Nanobody design against a SWIM-type domain from Sporomusaceae

This site asks a binder to cover bulky aromatic side chains on a helix while also satisfying the polar backbone of a neighbouring strand. A second helix and a tail ending in an acidic residue lie alongside. The target is a SWIM-type domain-containing protein from Sporomusaceae, possibly just one domain of it, and the binder is a nanobody. All structures and binding effects here are computed, not measured.

Target sequence: MQNKLIAQGFEYYWNGAVNHFTKTEATIYQAMITIEENYTVTLKLDDGGVILWIHCKCSCSHSPYCKHIAAAYVALQLQNSSTPKAGLGID

Starting nanobody: QVQLVESGGGLVQTGDSLRLSCAASGRTSSIDAMGWFRQAPGKERELVAAIITSNDRAYYADFAKGRFTISRDNAKNMLYLRMSSLKPEDTAVYYCAAISSNFYGGRVSVKNYWGQGTQVTVSS

Computed backbone of the complex, before any changes:
């Protein structure tokens, strides 16, 4: 993910764009993002916490990464830094 | 209930270095991330660099990578931005920023704090 997009992700996160962020499975997270409209971003990680794929339902993705994905990425970094639960199997 | 006060801005020439400082006070233990933003006249505020307080991992905007360094001194509640190889396009008001995040039952709420800003002007 390009640094420019990560910077936009921090800006969106700082403005409260991420409403919910939950671990739905051992290695799957779901984020609800509101920028102009509401979108769900799903993140799949491996056992070591590396992102395997990210998916957003927005129709504006002309590349693998969009602003909703960037905001969710930031939420993942901040949740993991304070209370990491990766590798436990069940949240 | 967090206060941020920037210092270290000023007028410098192209190619100079400058270090910005930010003193944090109040209930700083709840801060998850800190960063520097900048805003040039007529432009939107943009991230320069951010740092996660639990592990000091830093993230940089493309224009800052290789030229700017974010760091902090936890014992003194200080955040720094060392800027080198400054260019006229770096001219802006630079803001110290901090956030406190809560993840209650999957719900996310963010409280953010901003300093008053410090002017950096880079002449050609």

Numbering is sequential along each chain and follows no antibody scheme. Residues belong to the nanobody unless labelled as the target's. Each mutant is built from the working design, the best so far, and compared with it.

At the start, the nanobody's framework and CDR2 rest against the helix carrying target Phe10 and Trp14. CDR3 covers target Tyr13 and makes backbone hydrogen bonds to target Asn19 and Phe21 on the strand.

The first mutant combines Ser54Thr, Ile99Met and Val108Asn. Ser54, in CDR2, hydrogen-bonds to the backbone of target Ser81. In CDR3, Ile99 packs against target Tyr13 and Trp14, and Val108 against target Tyr13 and Val18 through Phe21. The set is predicted to destabilize the complex severely, and no reliable pose emerges. A polar amide at 108 may suit its largely hydrophobic surroundings poorly, though the other replacements could contribute.

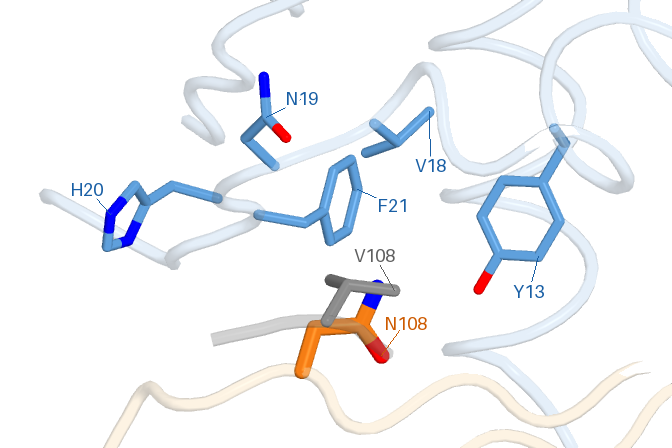
Val108Asn beside target Tyr13, Val18 and Phe21, with the old side chain gray, the new one orange and target residues blue. Throughout, dashed lines are the polar contacts of just the one model drawn; only those that persist from model to model count as bonds in the text.

Ser54Arg and Ser101Tyr each enlarge a serine, one bonded to target Ser81 and the other, in CDR3, to target Tyr13. This mutant comes out far behind in the prediction. The model cannot place it with confidence, so crowding at either position is only a guess.

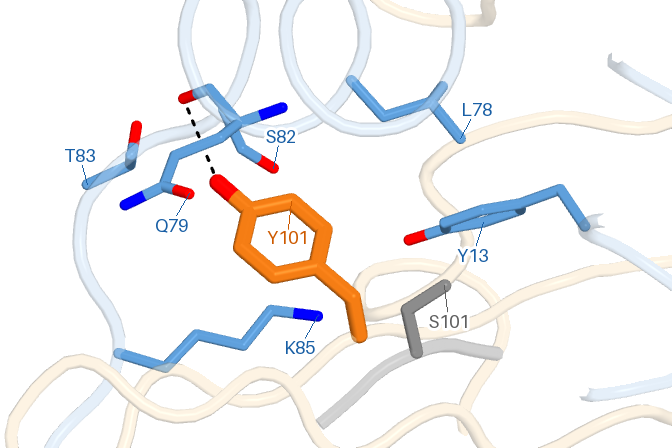
Ser101Tyr with target Tyr13, Leu78, Gln79 and Ser82.

Ser101Thr and Val110Ile each add one carbon to a CDR3 residue lying against target Tyr13. By the model, the mutant is much less likely to bind. It has no dependable pose, leaving no contacts to explain so large an effect from such modest changes.

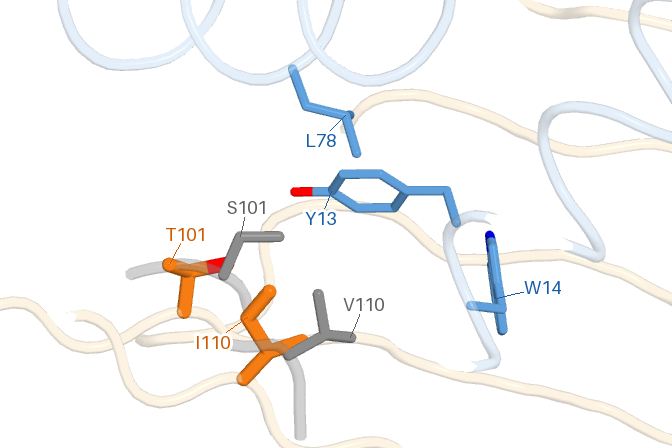
Val110Ile and Ser101Thr, laid onto the earlier design's pose, near target Tyr13, Trp14 and Leu78.

Ser100Arg and Phe103Tyr also fall in CDR3, where Ser100 has no lasting target contact and Phe103 packs against target Phe21 and Gln79. The pair is predicted to stabilize the complex and enters the working design. Arg100 forms a salt bridge with target Asp91, while Tyr103 keeps the ring's packing and hydrogen-bonds to the backbone of target Ala75. Either or both could explain the gain, since each adds a polar partner without giving up the old contacts.

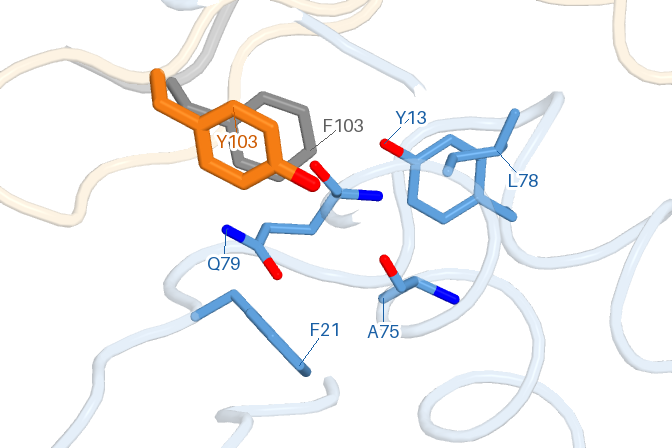
Phe103Tyr among target Tyr13, Phe21, Ala75, Leu78 and Gln79.

Arg57Lys alters a CDR2 residue that only grazes target Tyr73 and Gln77, and Ser101Met removes the hydroxyl bonded to target Tyr13. The prediction puts this mutant far behind, without a credible pose. Methionine cannot replace the serine's hydrogen bond and needs more room, making it the likelier cause.

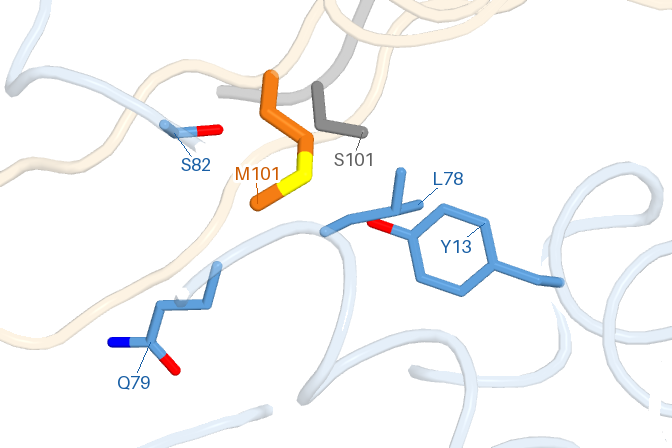
Ser101Met near target Tyr13, Leu78, Gln79 and Ser82.

Ala50Tyr, Asn102Trp and Val110Trp all introduce large rings. Ala50, in CDR2, lies against target Phe10, Asn102 in CDR3 has no steady partner, and Val110 touches target Tyr13. Binding becomes much less likely by the model, and the pose is uncertain. The rings may not fit where small side chains already reach the target, but none is tested alone.

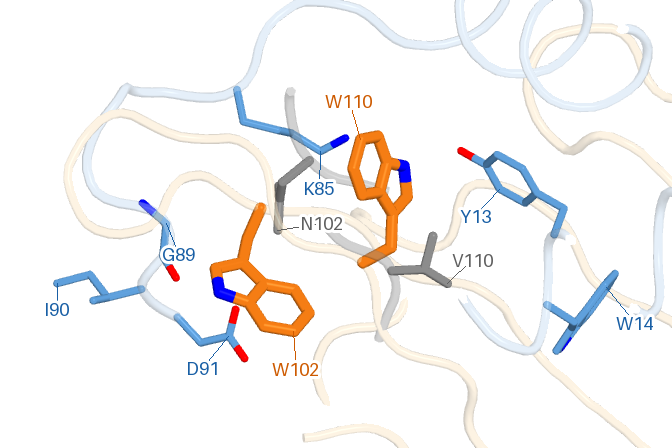
Val110Trp and Asn102Trp, laid onto the earlier design's pose, with target Tyr13, Trp14, Lys85 and Asp91.

Ile99Leu, Val108Ile and Val110Lys reshape the CDR3 residues around target Tyr13, with Ile99 also touching target Trp14 and Val108 the target strand. The mutant comes out ahead in the prediction and becomes the working design. Leu99 keeps both aromatic partners, and Ile108 packs against target Tyr13, Val18 and Phe21. Lys110 still touches the tyrosine and adds a hydrogen bond to the backbone of target Trp14. Lysine plausibly suits this spot because its carbon chain can cover a ring while its amine reaches a carbonyl. However, contacts shift elsewhere too: Ala58 and Tyr59 engage target Asn3, and Leu47 loses its backbone bond to target Glu11.

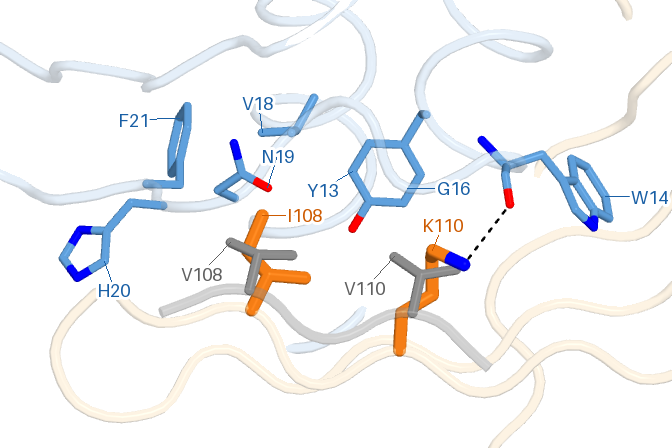
Val108Ile and Val110Lys with target Tyr13, Trp14, Val18 and Phe21.

Ile52Leu changes a CDR2 residue packed against target Phe10. It comes with Arg107Lys, which brushes target Asn19 and His20, and Asn112Lys, where the asparagine bonds to the backbone of target Trp14. Together they are predicted to destabilize the complex. Leu52 only skims the phenylalanine, and Lys107 remains peripheral. Lys112 keeps its backbone bond and packs on the tryptophan, but Lys110 loses its own bond there. Looser packing at 52 or competition between the lysines could be responsible.

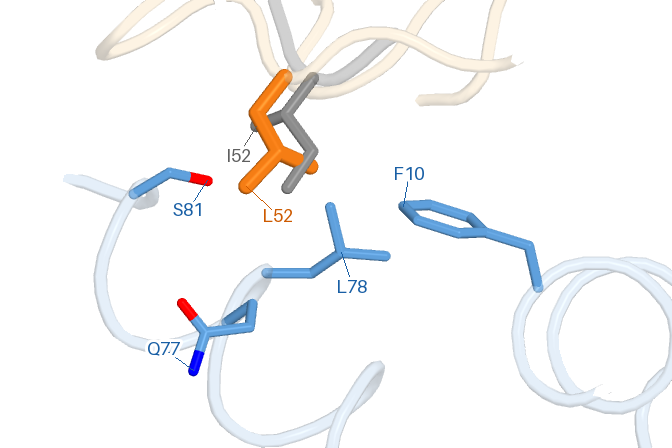
Ile52Leu with target Phe10, Gln77, Leu78 and Ser81.

The next mutant carries Ser101Thr, Gly106Tyr and Lys110Arg. Ser101 bonds to target Tyr13, Gly106 pairs with the backbone of target Phe21, and Lys110 bonds to that of target Trp14. It falls behind in the prediction. Thr101 and Tyr106 preserve their bonds, and the new ring touches target Thr22, while Arg110 switches its bond to the backbone of target Val18. The contacts show no clear cause, though that switch or the loss of glycine's flexibility may matter.

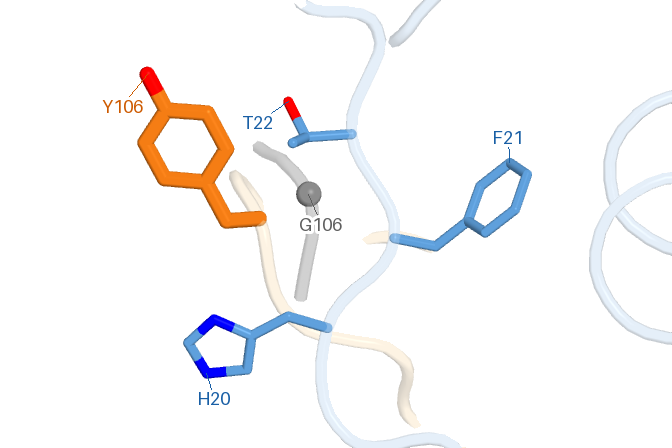
Gly106Tyr beside target His20, Phe21 and Thr22.

Ser101Thr, at the hydrogen bond to target Tyr13, is now paired with Asp32Asn, in CDR1 at the fringe of target Leu78, Ser81 and Ser82. Predicted binding is essentially unchanged, and the working design stays. Thr101 bonds to and packs against the tyrosine, while Asn32 remains marginal. Threonine thus seems tolerable in this background, which cautions against blaming it alone for earlier losses.

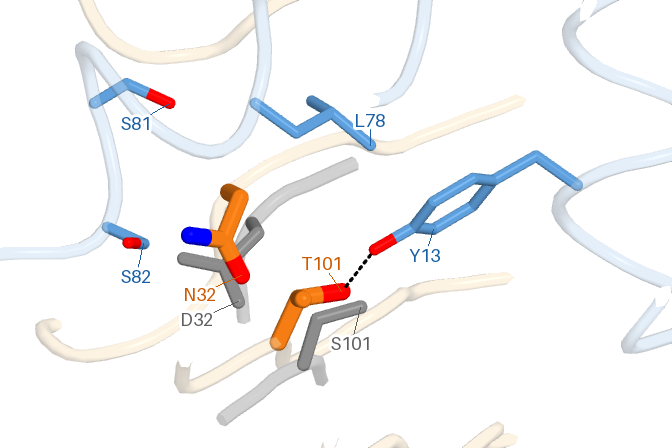
Ser101Thr and Asp32Asn near target Tyr13, Leu78, Ser81 and Ser82.

Tyr103Phe and Lys110Val restore two starting residues. In the working design, Tyr103 bonds to target Tyr13 and the backbone of target Ala75, and Lys110 to the backbone of target Trp14. The mutant is less likely to bind, by the model. Phe103 still packs against target Phe21 and Gln79, and Val110 against target Tyr13 and Gly16, but those hydrogen bonds disappear. This suggests that at least one of the polar tips is useful, although contacts with target Asn3 are also lost.

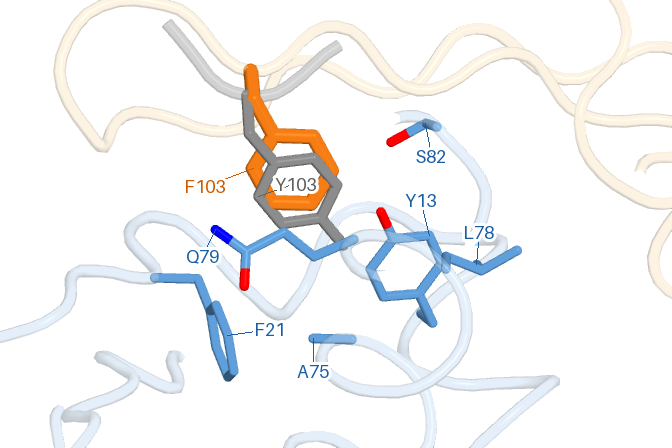
Tyr103Phe among target Tyr13, Phe21, Ala75 and Gln79.

Met34Leu, Leu99Ile and Arg107Ile follow. Met34, in CDR1, makes only glancing contact with target Trp14, as Arg107 does with target Asn19 and His20, whereas Leu99 packs against target Tyr13 and Trp14. The combination is predicted to destabilize the complex. Each new residue keeps the same partners, but Ala33 loses target Trp14, and Ala58 and Tyr59 lose target Asn3. A small shift in how the nanobody sits may be the reason.

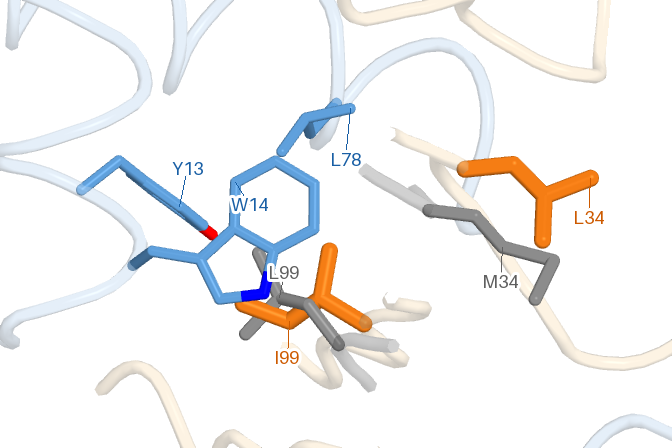
Leu99Ile and Met34Leu with target Tyr13, Trp14 and Leu78.

Ser101His and Tyr103Phe remove both of the hydroxyls bonded to target Tyr13, including the one that reaches target Ala75. In the prediction, this mutant comes out behind. His101 instead touches target Leu78 and bonds to target Ser82 and Lys85, while Phe103 offers only packing. The new contacts apparently fail to compensate for the lost hydrogen bonds.

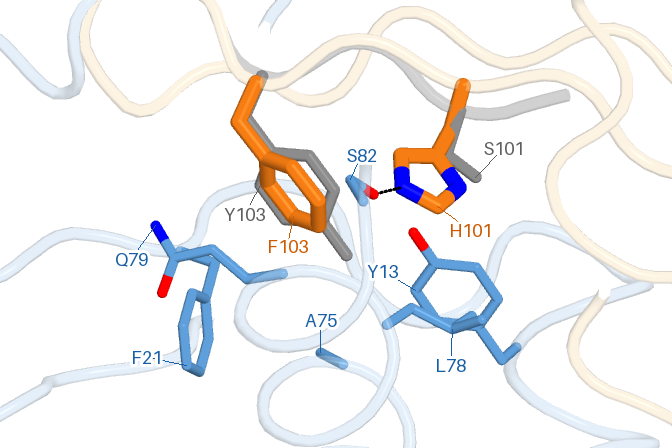
Tyr103Phe and Ser101His with target Tyr13, Phe21, Ala75, Leu78 and Ser82.

Asp32Asn, on the margin of target Leu78, Ser81 and Ser82, is combined with Ser109Tyr and Lys111Ile, at CDR3 positions without steady target contacts. The model rates this mutant more likely to bind, and all three replacements join the working design. None makes a firm contact of its own, although Lys110 now packs against target Trp14. Tyrosine and isoleucine both favor extended backbones and may steady this stretch of CDR3, but the contacts do not establish that.

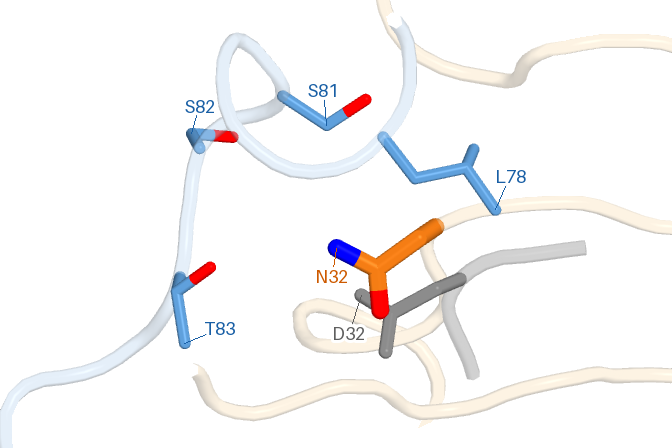
Asp32Asn near target Leu78, Ser81, Ser82 and Thr83.

Leu99Tyr, Tyr103Thr and Tyr109Lys come next. Leu99 lies against target Tyr13 and Trp14, Tyr103 fits among target Phe21, Leu78 and Gln79, and Tyr109 has no regular partner. A large destabilization of the complex is predicted, with no trustworthy pose. Threonine is probably too short to stand in for the ring at 103, and tyrosine may crowd position 99.

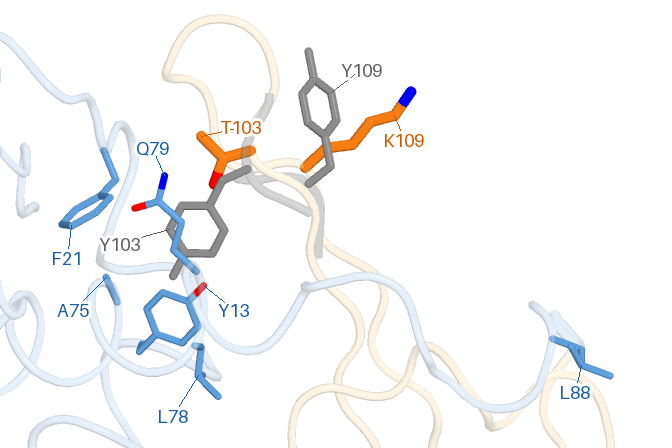
Tyr103Thr and Tyr109Lys with target Tyr13, Phe21, Ala75, Gln79 and Leu88.

Tyr103Ala removes the ring that lies between target Phe21 and Gln79. With it come Gly106Asn and Ile108Thr, at the residues whose backbones pair with the target strand, Ile108 also covering target Tyr13, Val18 and Phe21. The mutant comes out far behind in the prediction. Ala103 has no steady contact, Asn106 and Thr108 scarcely reach the strand, and the hydrogen bonds from Ser101 and Lys110 vanish. Losing hydrophobic bulk and strand pairing together probably loosens much of CDR3.

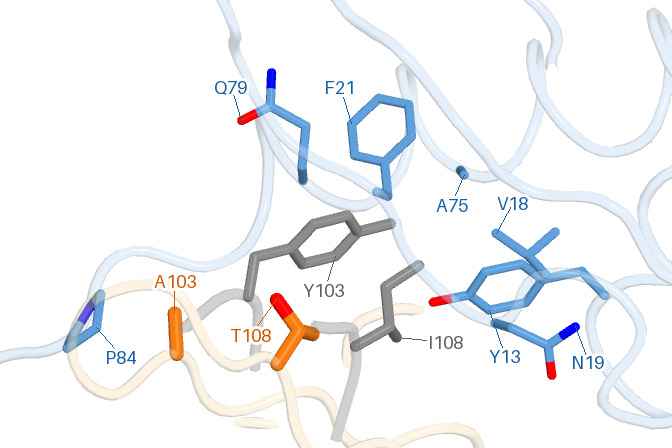
Tyr103Ala and Ile108Thr with target Tyr13, Val18, Phe21, Ala75 and Gln79.

The best design overall carries Asp32Asn, Ile99Leu, Ser100Arg, Phe103Tyr, Val108Ile, Ser109Tyr, Val110Lys and Lys111Ile. It is predicted to be far more likely to bind than the starting nanobody, although confidence in its interface is only moderate.

Final nanobody: QVQLVESGGGLVQTGDSLRLSCAASGRTSSINAMGWFRQAPGKERELVAAIITSNDRAYYADFAKGRFTISRDNAKNMLYLRMSSLKPEDTAVYYCAALRSNYYGGRIYKINYWGQGTQVTVSS

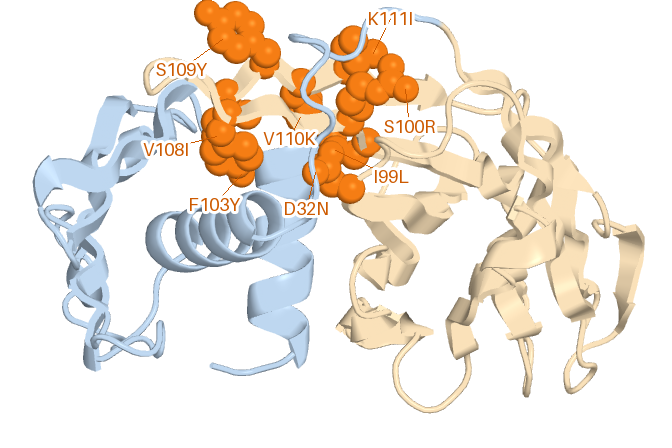
The whole final complex, with the target pale blue, the nanobody pale orange and side chains that differ from the start as orange spheres.

The predictions favor a binder that surrounds target Tyr13 and Trp14 with close packing and well-placed hydrogen bonds. That means leucine at 99, a small hydroxyl side chain at 101 and lysine at 110. They favor tyrosine at 103, with its ring against target Phe21 and its hydroxyl reaching target Ala75. Along the target strand, Gly106 and a branched hydrophobic residue at 108 support the backbone pairing. Ala50, Ile52 and Tyr59 cover target Phe10, and Arg100, joined by Arg27 in the final model, meets target Asp91.

Because replacements always come in groups, the warnings are provisional. The predictions argue against large side chains at 50 and 101, aromatic rings at 99 and 110, small residues at 103 and polar ones at 108.